# Substitutions in an antibody Fv against a bacterial UPF0033 protein

A loop cysteine, flanked by a leucine and a proline, is the landmark of this site on a bacterial UPF0033 domain-containing protein. The binder is an antibody Fv, with heavy (HC) and light (LC) chains each numbered sequentially. All structures and outcomes here are computed, with no assay behind them.

Target: MDSSLDARGLLCPMPVVRARQAMQDLDAGDVLEILATDRGSVTDIPAWCESQEHQLLHWEEQDGVFRYYVRKGS

Starting Fv: VH: QVQLVQSGAEVKKPGASVKVSCKAFGYTFTSYYIHWVRQAPGQGLEWVGWINPKNGITNYAQKFQGRVTMTRDTSISTAYMELSRLRSDDTAVYYCARYDRELVKLDIWGQGTMVTVSS VL: DIQMTQSPSSVSASVGDRVTIACRASESVEIYVNWYQQRPGKAPQLLIYAADNLQSGVPSRFSGSGSGTDFTLTINSLQPEDFATYYCQQLLAIPVTFGGGTKLEIK

In silico complex, binder last:
């Protein structure tokens, strides 16, 4: 994990908006951790990864918090 | 042309349930979330939650968790909100509203459904 | 929860006046504030979104401004049909929250 984005408490689509911004400061192959609590992120983050050709490595939910690990594509 | 049309007024006793419908016209129903917002008589607006009609995923305000269920039927472009174990302070007008996620706005509102809870 | 505080709670004004309504968020909501008009017995109608964008079909006498925690709705050259209650709303964070409303009465 090369960077972490805390998007907990934000209404969709804000987790994706913030993730896109965070990716601008990363290099291809870097891994971004994204934290969210809006259940819409379960749909939005994977769809965003596919559209941007990022790789969703893993995600998990614990105590209402979603954690996504995304490798930046080229 | 774009509009949301809600079901008619309901009168319920404490402890009952109510199910309000919201039918969409003039746009692709599955492309926009539906938010539910209520307004007690003479009071302001209170958010209840949202549903994504495409996949049925919902998010409820903590106050309503365990008492509200939001569903939809995409074949008739209709969203539903069901509130159970009604009490007198649930008396309100219930609105559905279309959420444009790209512009971050609730741009089209239903006409409202009055739900009255009285013994 | 982010509290949205509107002021004043009511205002009386004459046709042709300029009216401003303030909305303060308890923490930054960036630009994600919407404004609504609600006429008696009717549903809210969107006027302004993202602080300062005029919704399609809304008269140009309505405008919004602000960012962070402080926002305003301005009505220039008040018209008789503007008699209504106005609400601000934040759409940044869950739960979505509204201001308490400002009732506009025409003298």
């Amino acid at each position: 994990m090369d960077s972490s984005l805390d998007a907990r408490g934000l209404l969709c689509p804000m987790p994706v908006v913030r993730a896109r911004q965070a990716m601008q400061d990363l290099d291809a192959g870097d891994v971004l951790e994204i934290l969210a609590t809006d259940r819409g992120s379960v749909t939005d983050i994977p769809a965003w990864c596919e559209s941007q050709e990022h790789q969703l490595l893993h995600w998990e939910e614990q105590d209402g918090v979603f954690r996504y690990y995304v490798r930046k594509g080229s | 042309q774009v509009q949301l049309v809600q079901s008619g007024a309901e009168v319920k006793k404490p402890g009952a349930s109510v199910k309000v419908s919201c039918k969409a016209f003039g746009y692709t129903f599955t492309s926009y979330y539906i938010h539910w917002v209520r307004q007690a008589p003479g009071q302001g607006l209170e958010w209840v939650g949202w549903i994504n009609p495409k996949n049925g995923i919902t998010n409820y305000a903590q106050k309503f968790q365990g008492r509200v269920t939001m569903t939809r039927d995409t074949s008739i472009s209709t969203a539903y909100m069901e509130l159970s174990r009604l009490r007198s302070d649930d008396t309100a007008v219930y609105y559905c509203a279309r959420y444009d996620r790209e512009l971050v706005k609730l741009d089209i509102w239903g006409q409202g459904t009055m739900v009255t809870v009285s013994s | 929860d982010i509290q949205m505080t509107q002021s004043p709670s009511s205002v009386s004004a004459s046709v042709g006046d300029r009216v401003t309504i303030a909305c303060r968020a308890s923490e930054s909501v960036e630009i994600y504030v919407n404004w609504y008009q609600q006429r008696p017995g009717k549903a809210p109608q969107l006027l302004i979104y993202a602080a300062d964008n005029l919704q399609s079909g809304v008269p140009s006498r309505f405008s919004g401004s602000g960012s962070g925690t402080d926002f305003t709705l301005t009505i220039n050259s008040l018209q008789p049909e503007d008699f209504a209650t106005y609400y601000c709303q934040q759409l940044l964070a869950i739960p979505v929250t509204f201001g308490g409303g400002t009732k506009l009465e025409i003298k």

Each variant is compared with the template, meaning the best design so far.

## LC L91V and LC L92D

LC L91 rests against target L11. LC L92 touches target L10 and M14 and shares a backbone hydrogen bond with L11. Following both substitutions, the target is predicted to be bound better, and this variant becomes the template.

LC D92 keeps the backbone bond and adds a salt bridge to target R18, while LC V91 only grazes target L11 and M14. HC Y99 gains contact with target P13, as does LC E30 with target R18. The charge pair is a tempting explanation, but this variant cannot separate the two substitutions.

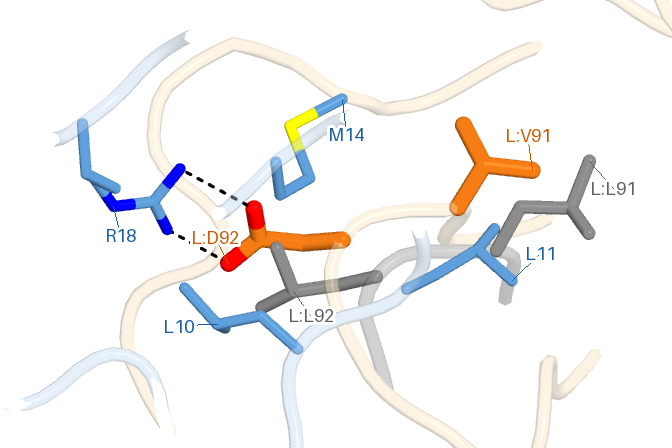
LC L91V and L92D (old side chains gray, new orange) with target L10, L11, M14 and R18 (blue). Dashes in these pictures mark polar contacts in a single prediction; the description keeps to bonds found in a majority of the models.

## LC D92L

This reverts the aspartate paired with target R18 while keeping LC V91. Relative to the template, predicted binding is about unchanged, so LC D92 stays.

Leucine regains target L10 and M14, which may offset the lost salt bridge. By inference, LC L91V accounts for much of the earlier gain, though its sparse contacts don't show why.

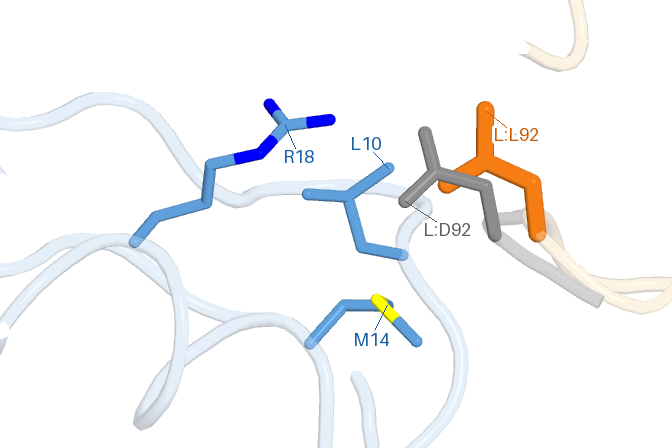
LC D92L with target L10, M14 and R18.

## HC H35Y

HC H35 lies against target L11. With tyrosine there, modelled binding is reduced, and histidine is kept.

Despite its size, tyrosine hardly touches L11, so the larger ring may fit this space poorly. HC Y99 also loses contact with target P13.

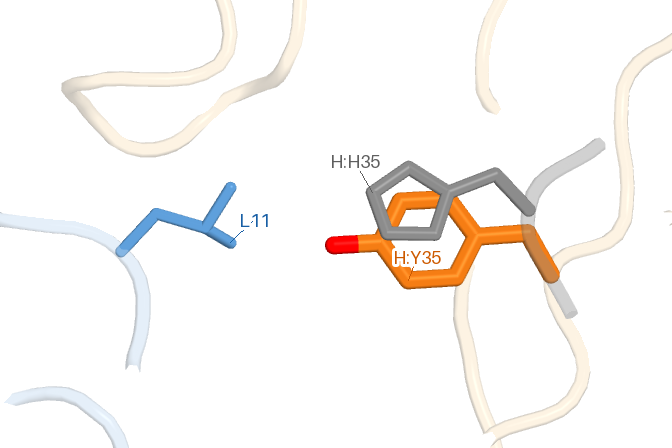
HC H35Y with target L11.

## HC T58E

HC T58 hydrogen-bonds through its backbone to target R39. With glutamate, the target is expected to be bound about as well as by the template, which stands.

The backbone bond survives and a salt bridge to R39 appears. Possibly the pair only repays the cost of pulling both charges away from water.

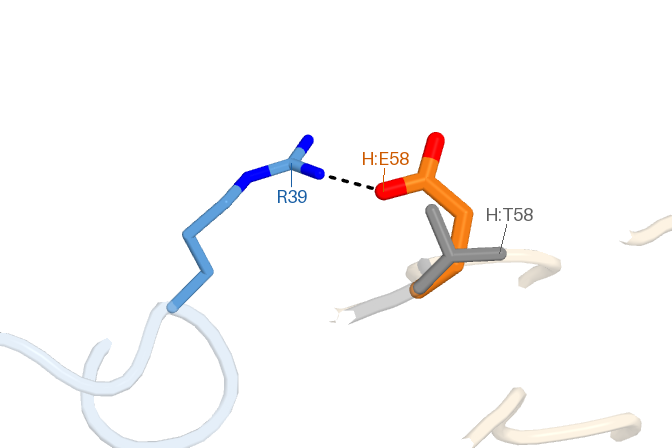
HC T58E with target R39.

## HC R101A

HC R101, in CDR-H3, leans on target P13 and forms a salt bridge with target D44. Predicted binding deteriorates with alanine, so arginine stays.

Alanine still touches P13 but cannot pair with D44, which points to the salt bridge as the important loss.

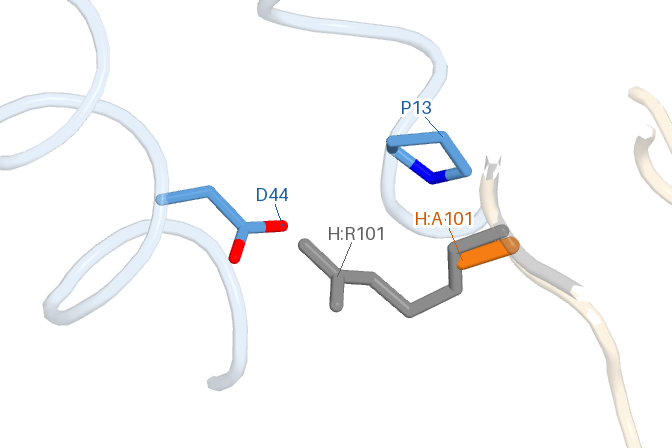
HC R101A with target P13 and D44.

## HC Y99E

HC Y99 hydrogen-bonds to the backbone of target C12, the loop cysteine, and sits against P13. Following the substitution, computed binding is greatly reduced, and the variant is dropped.

Its binding geometry is too uncertain to assign new contacts. Plausibly, a charged carboxylate is a poor replacement for an aromatic ring beside this largely nonpolar loop.

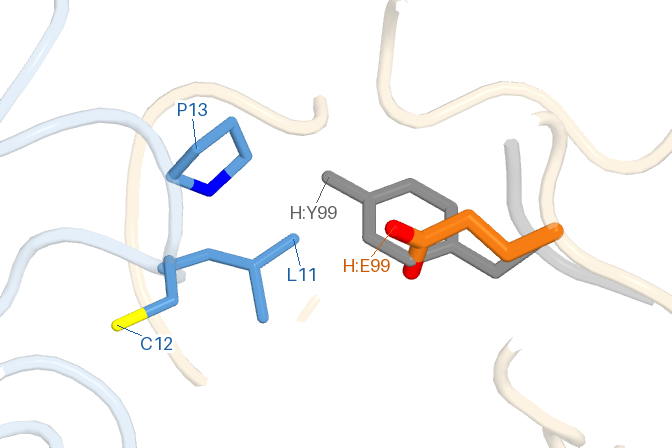
HC Y99E, overlaid on the template's pose, with target L11, C12 and P13.

## HC N55Y

In the template, HC N55 only brushes target T43. With tyrosine, the target is predicted to be bound about equally well, so asparagine remains.

The ring settles against T43, and HC N59 gains a hydrogen bond to target D38. Extra contact in this region seems to count for little.

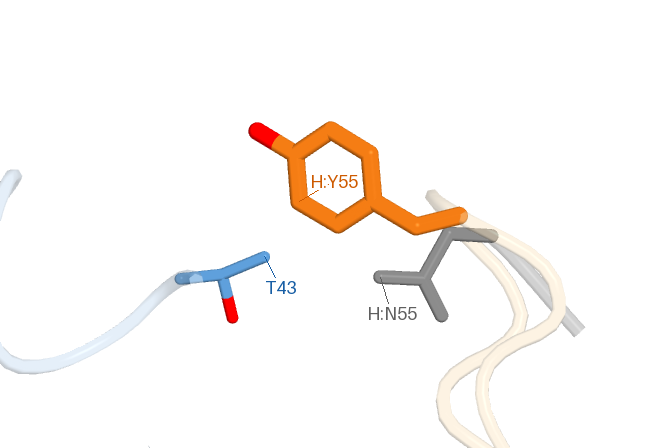
HC N55Y with target T43.

## LC V91M

LC V91 makes only glancing contact with target L11 and M14. Modelled binding holds roughly level with methionine, and valine is retained.

Methionine reaches L11, while HC Y99 loses target P13. The starting leucine also touched L11, so that contact alone doesn't explain the preferences here.

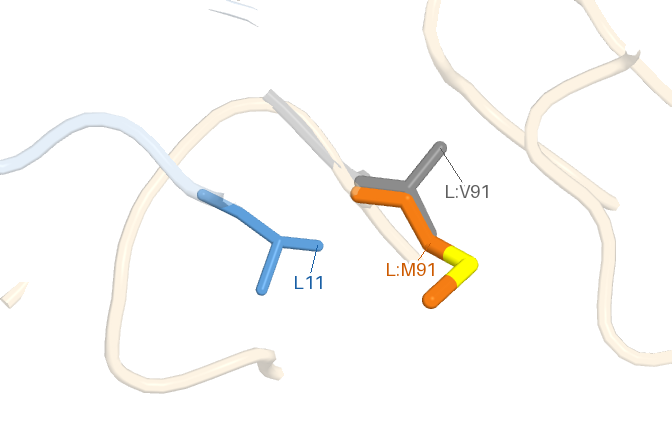
LC V91M with target L11.

## LC Y32W

LC Y32, in CDR-L1, rests on target M14. With tryptophan, predicted binding is enhanced, and this becomes the template.

LC W32 touches the same methionine, while contact with target P13 passes from HC Y99 to HC V104. The broader indole may cover the nonpolar, polarizable M14 side chain more fully.

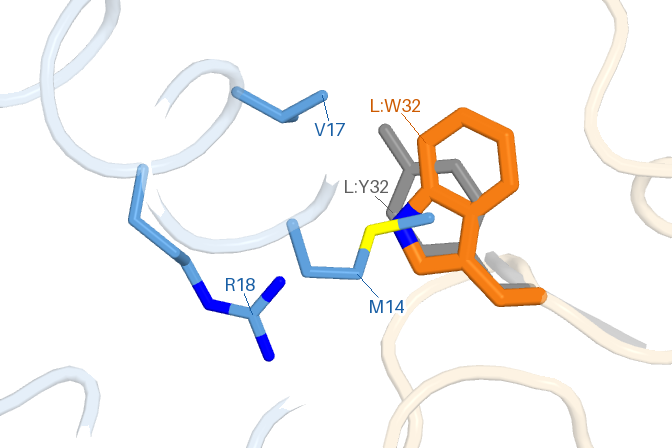
LC Y32W with target M14, V17 and R18.

## LC D92L alongside LC W32

The aspartate that pairs with target R18 and bonds to the L11 backbone is again replaced by leucine. The target is predicted to be bound worse than by the template, so LC D92 stays.

As before, leucine keeps the backbone bond and trades the salt bridge for target L10 and M14, and LC E30 stops packing against R18. The contacts don't explain why that trade now costs something. Perhaps covering M14 adds less once tryptophan is there.

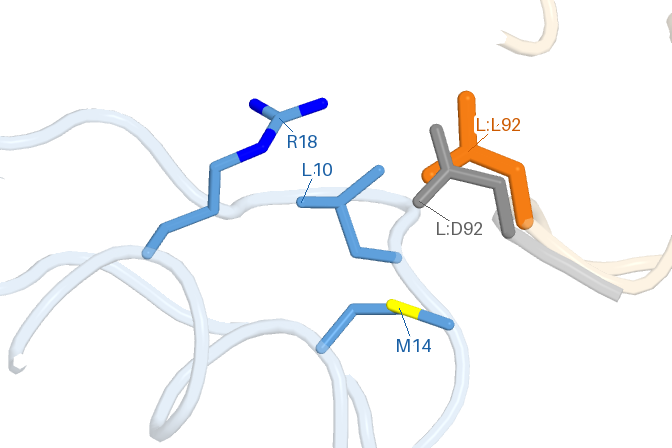
LC D92L with target L10, M14 and R18.

## LC D92N

This replaces the aspartate facing target R18 with a neutral residue of similar shape. Relative to the template, computed binding deteriorates, and aspartate is kept.

The backbone bond to target L11 persists, but the salt bridge goes, as does the contact of HC H35 with L11. Together with the leucine result, this suggests the charge matters in this template.

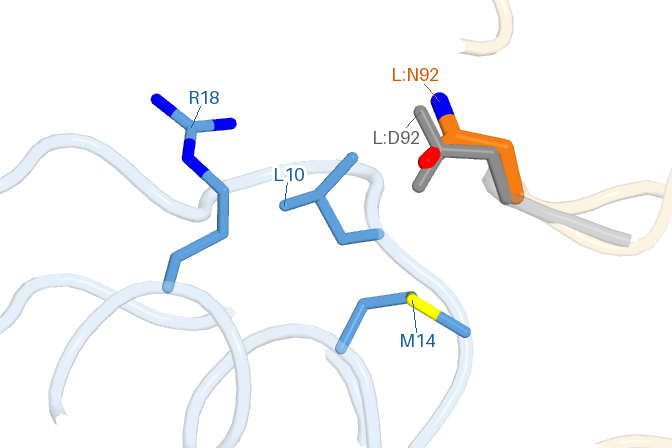
LC D92N with target L10, M14 and R18.

## HC T58D

HC T58, whose backbone bonds to target R39, now receives the shorter acid. Predicted binding is essentially unaltered, so threonine remains.

Like glutamate, aspartate keeps that bond and adds a salt bridge to R39. The matching results suggest this arginine offers little net reward for charge pairing.

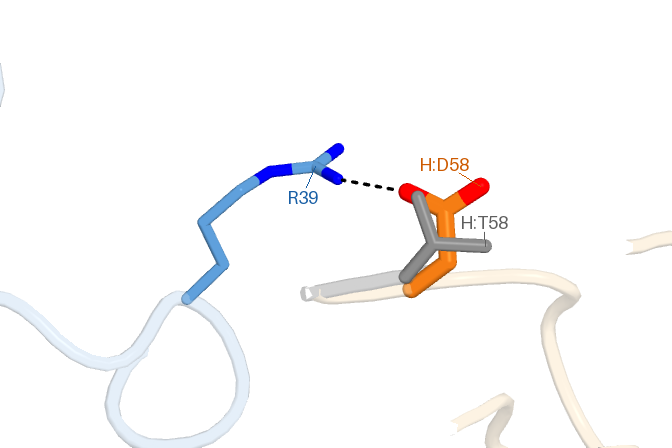
HC T58D with target R39.

## HC R101K

Lysine replaces the arginine that contacts target P13 and D44. The target is expected to be bound about as well as before, and the template stands.

Lysine preserves both interactions, and HC Y33 picks up target C12. Given the alanine result, the likely requirement is a positive charge that reaches D44.

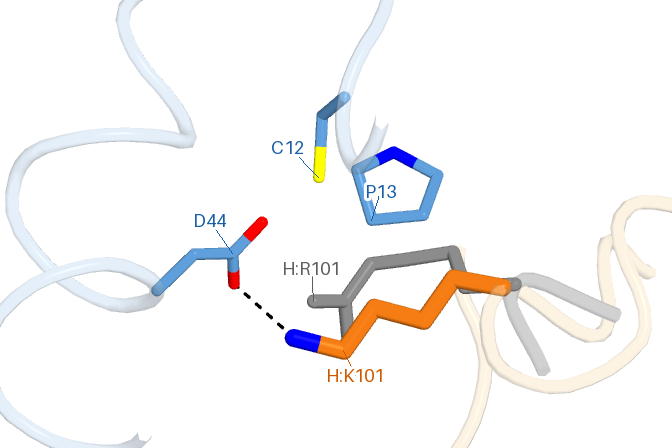
HC R101K with target C12, P13 and D44.

## HC Y33R

HC Y33, in CDR-H1, just skims target G40. With arginine, modelled binding improves, making this the template.

HC R33 forms a salt bridge with target D38, and HC Y99 gains target L11. These gains apparently outweigh HC W50 losing target D38 and G40, and HC T58 losing its bond to target R39.

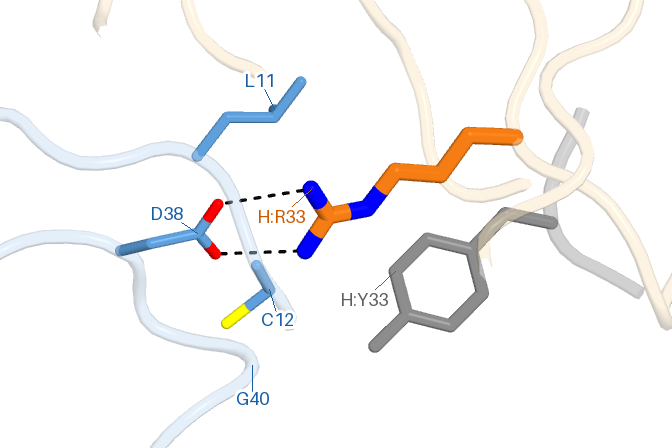
HC Y33R with target L11, C12, D38 and G40.

## HC Y99V

HC Y99 now lies against target L11 while bonding to the C12 backbone. With valine, predicted binding is sharply reduced, so tyrosine stays.

Valine finds no consistent contact. HC R33 switches from target D38 to D44 and the C12 backbone, and HC T58 regains target R39. HC H35 and HC R101 lose target L11 and P13, respectively. Since glutamate also fares badly, tyrosine's combination of reach, ring and hydroxyl probably anchors the interface.

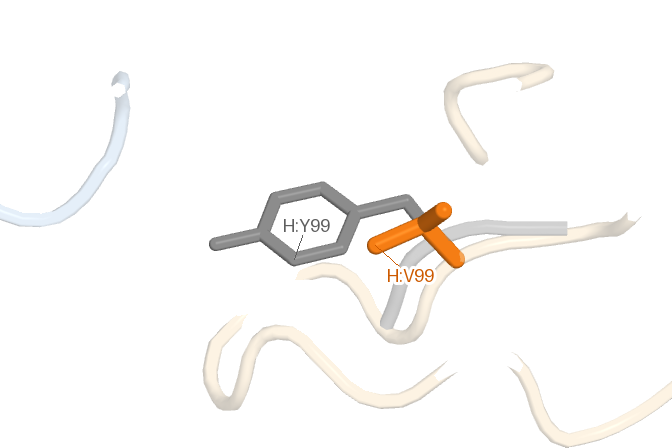
HC Y99V with the template overlaid on the variant's pose and no target residue near enough to draw.

## The resulting design

The best design carries HC Y33R with LC Y32W, L91V and L92D. It is predicted to bind far better than the start, and its interface is modelled with confidence.

Final Fv: VH: QVQLVQSGAEVKKPGASVKVSCKAFGYTFTSYRIHWVRQAPGQGLEWVGWINPKNGITNYAQKFQGRVTMTRDTSISTAYMELSRLRSDDTAVYYCARYDRELVKLDIWGQGTMVTVSS VL: DIQMTQSPSSVSASVGDRVTIACRASESVEIWVNWYQQRPGKAPQLLIYAADNLQSGVPSRFSGSGSGTDFTLTINSLQPEDFATYYCQQVDAIPVTFGGGTKLEIK

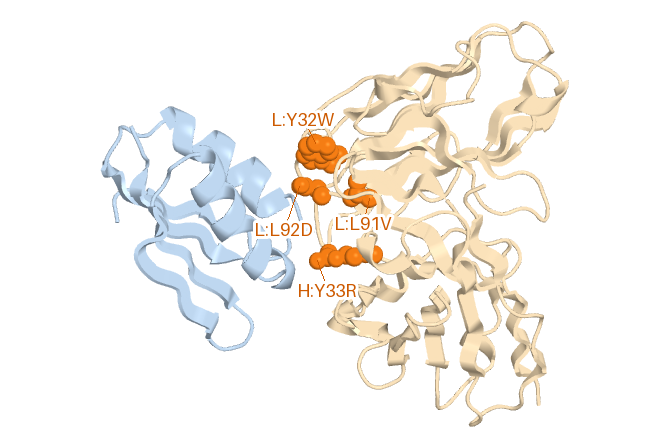
The final complex, with the target pale blue, the binder pale orange and the substituted side chains as orange spheres.

## What the predictions favor

At the target's cysteine loop, the predictions favor tyrosine at HC 99 and histidine at HC 35. Tryptophan at LC 32 suits target M14, and valine or methionine serves at LC 91.

Around that nonpolar patch they favor specific charge pairs: arginine at HC 33 for target D38, arginine or lysine at HC 101 for target D44, and aspartate at LC 92 for target R18, at least alongside LC W32. HC I57, HC V104, LC E30 and LC I94 also contact the target, but their alternatives are untested.

The changes to avoid are replacing HC Y99 with a small or acidic residue, putting tyrosine at HC 35, and removing the charge at HC 101 or LC 92. Acids at HC 58 and tyrosine at HC 55 add contacts without a predicted benefit.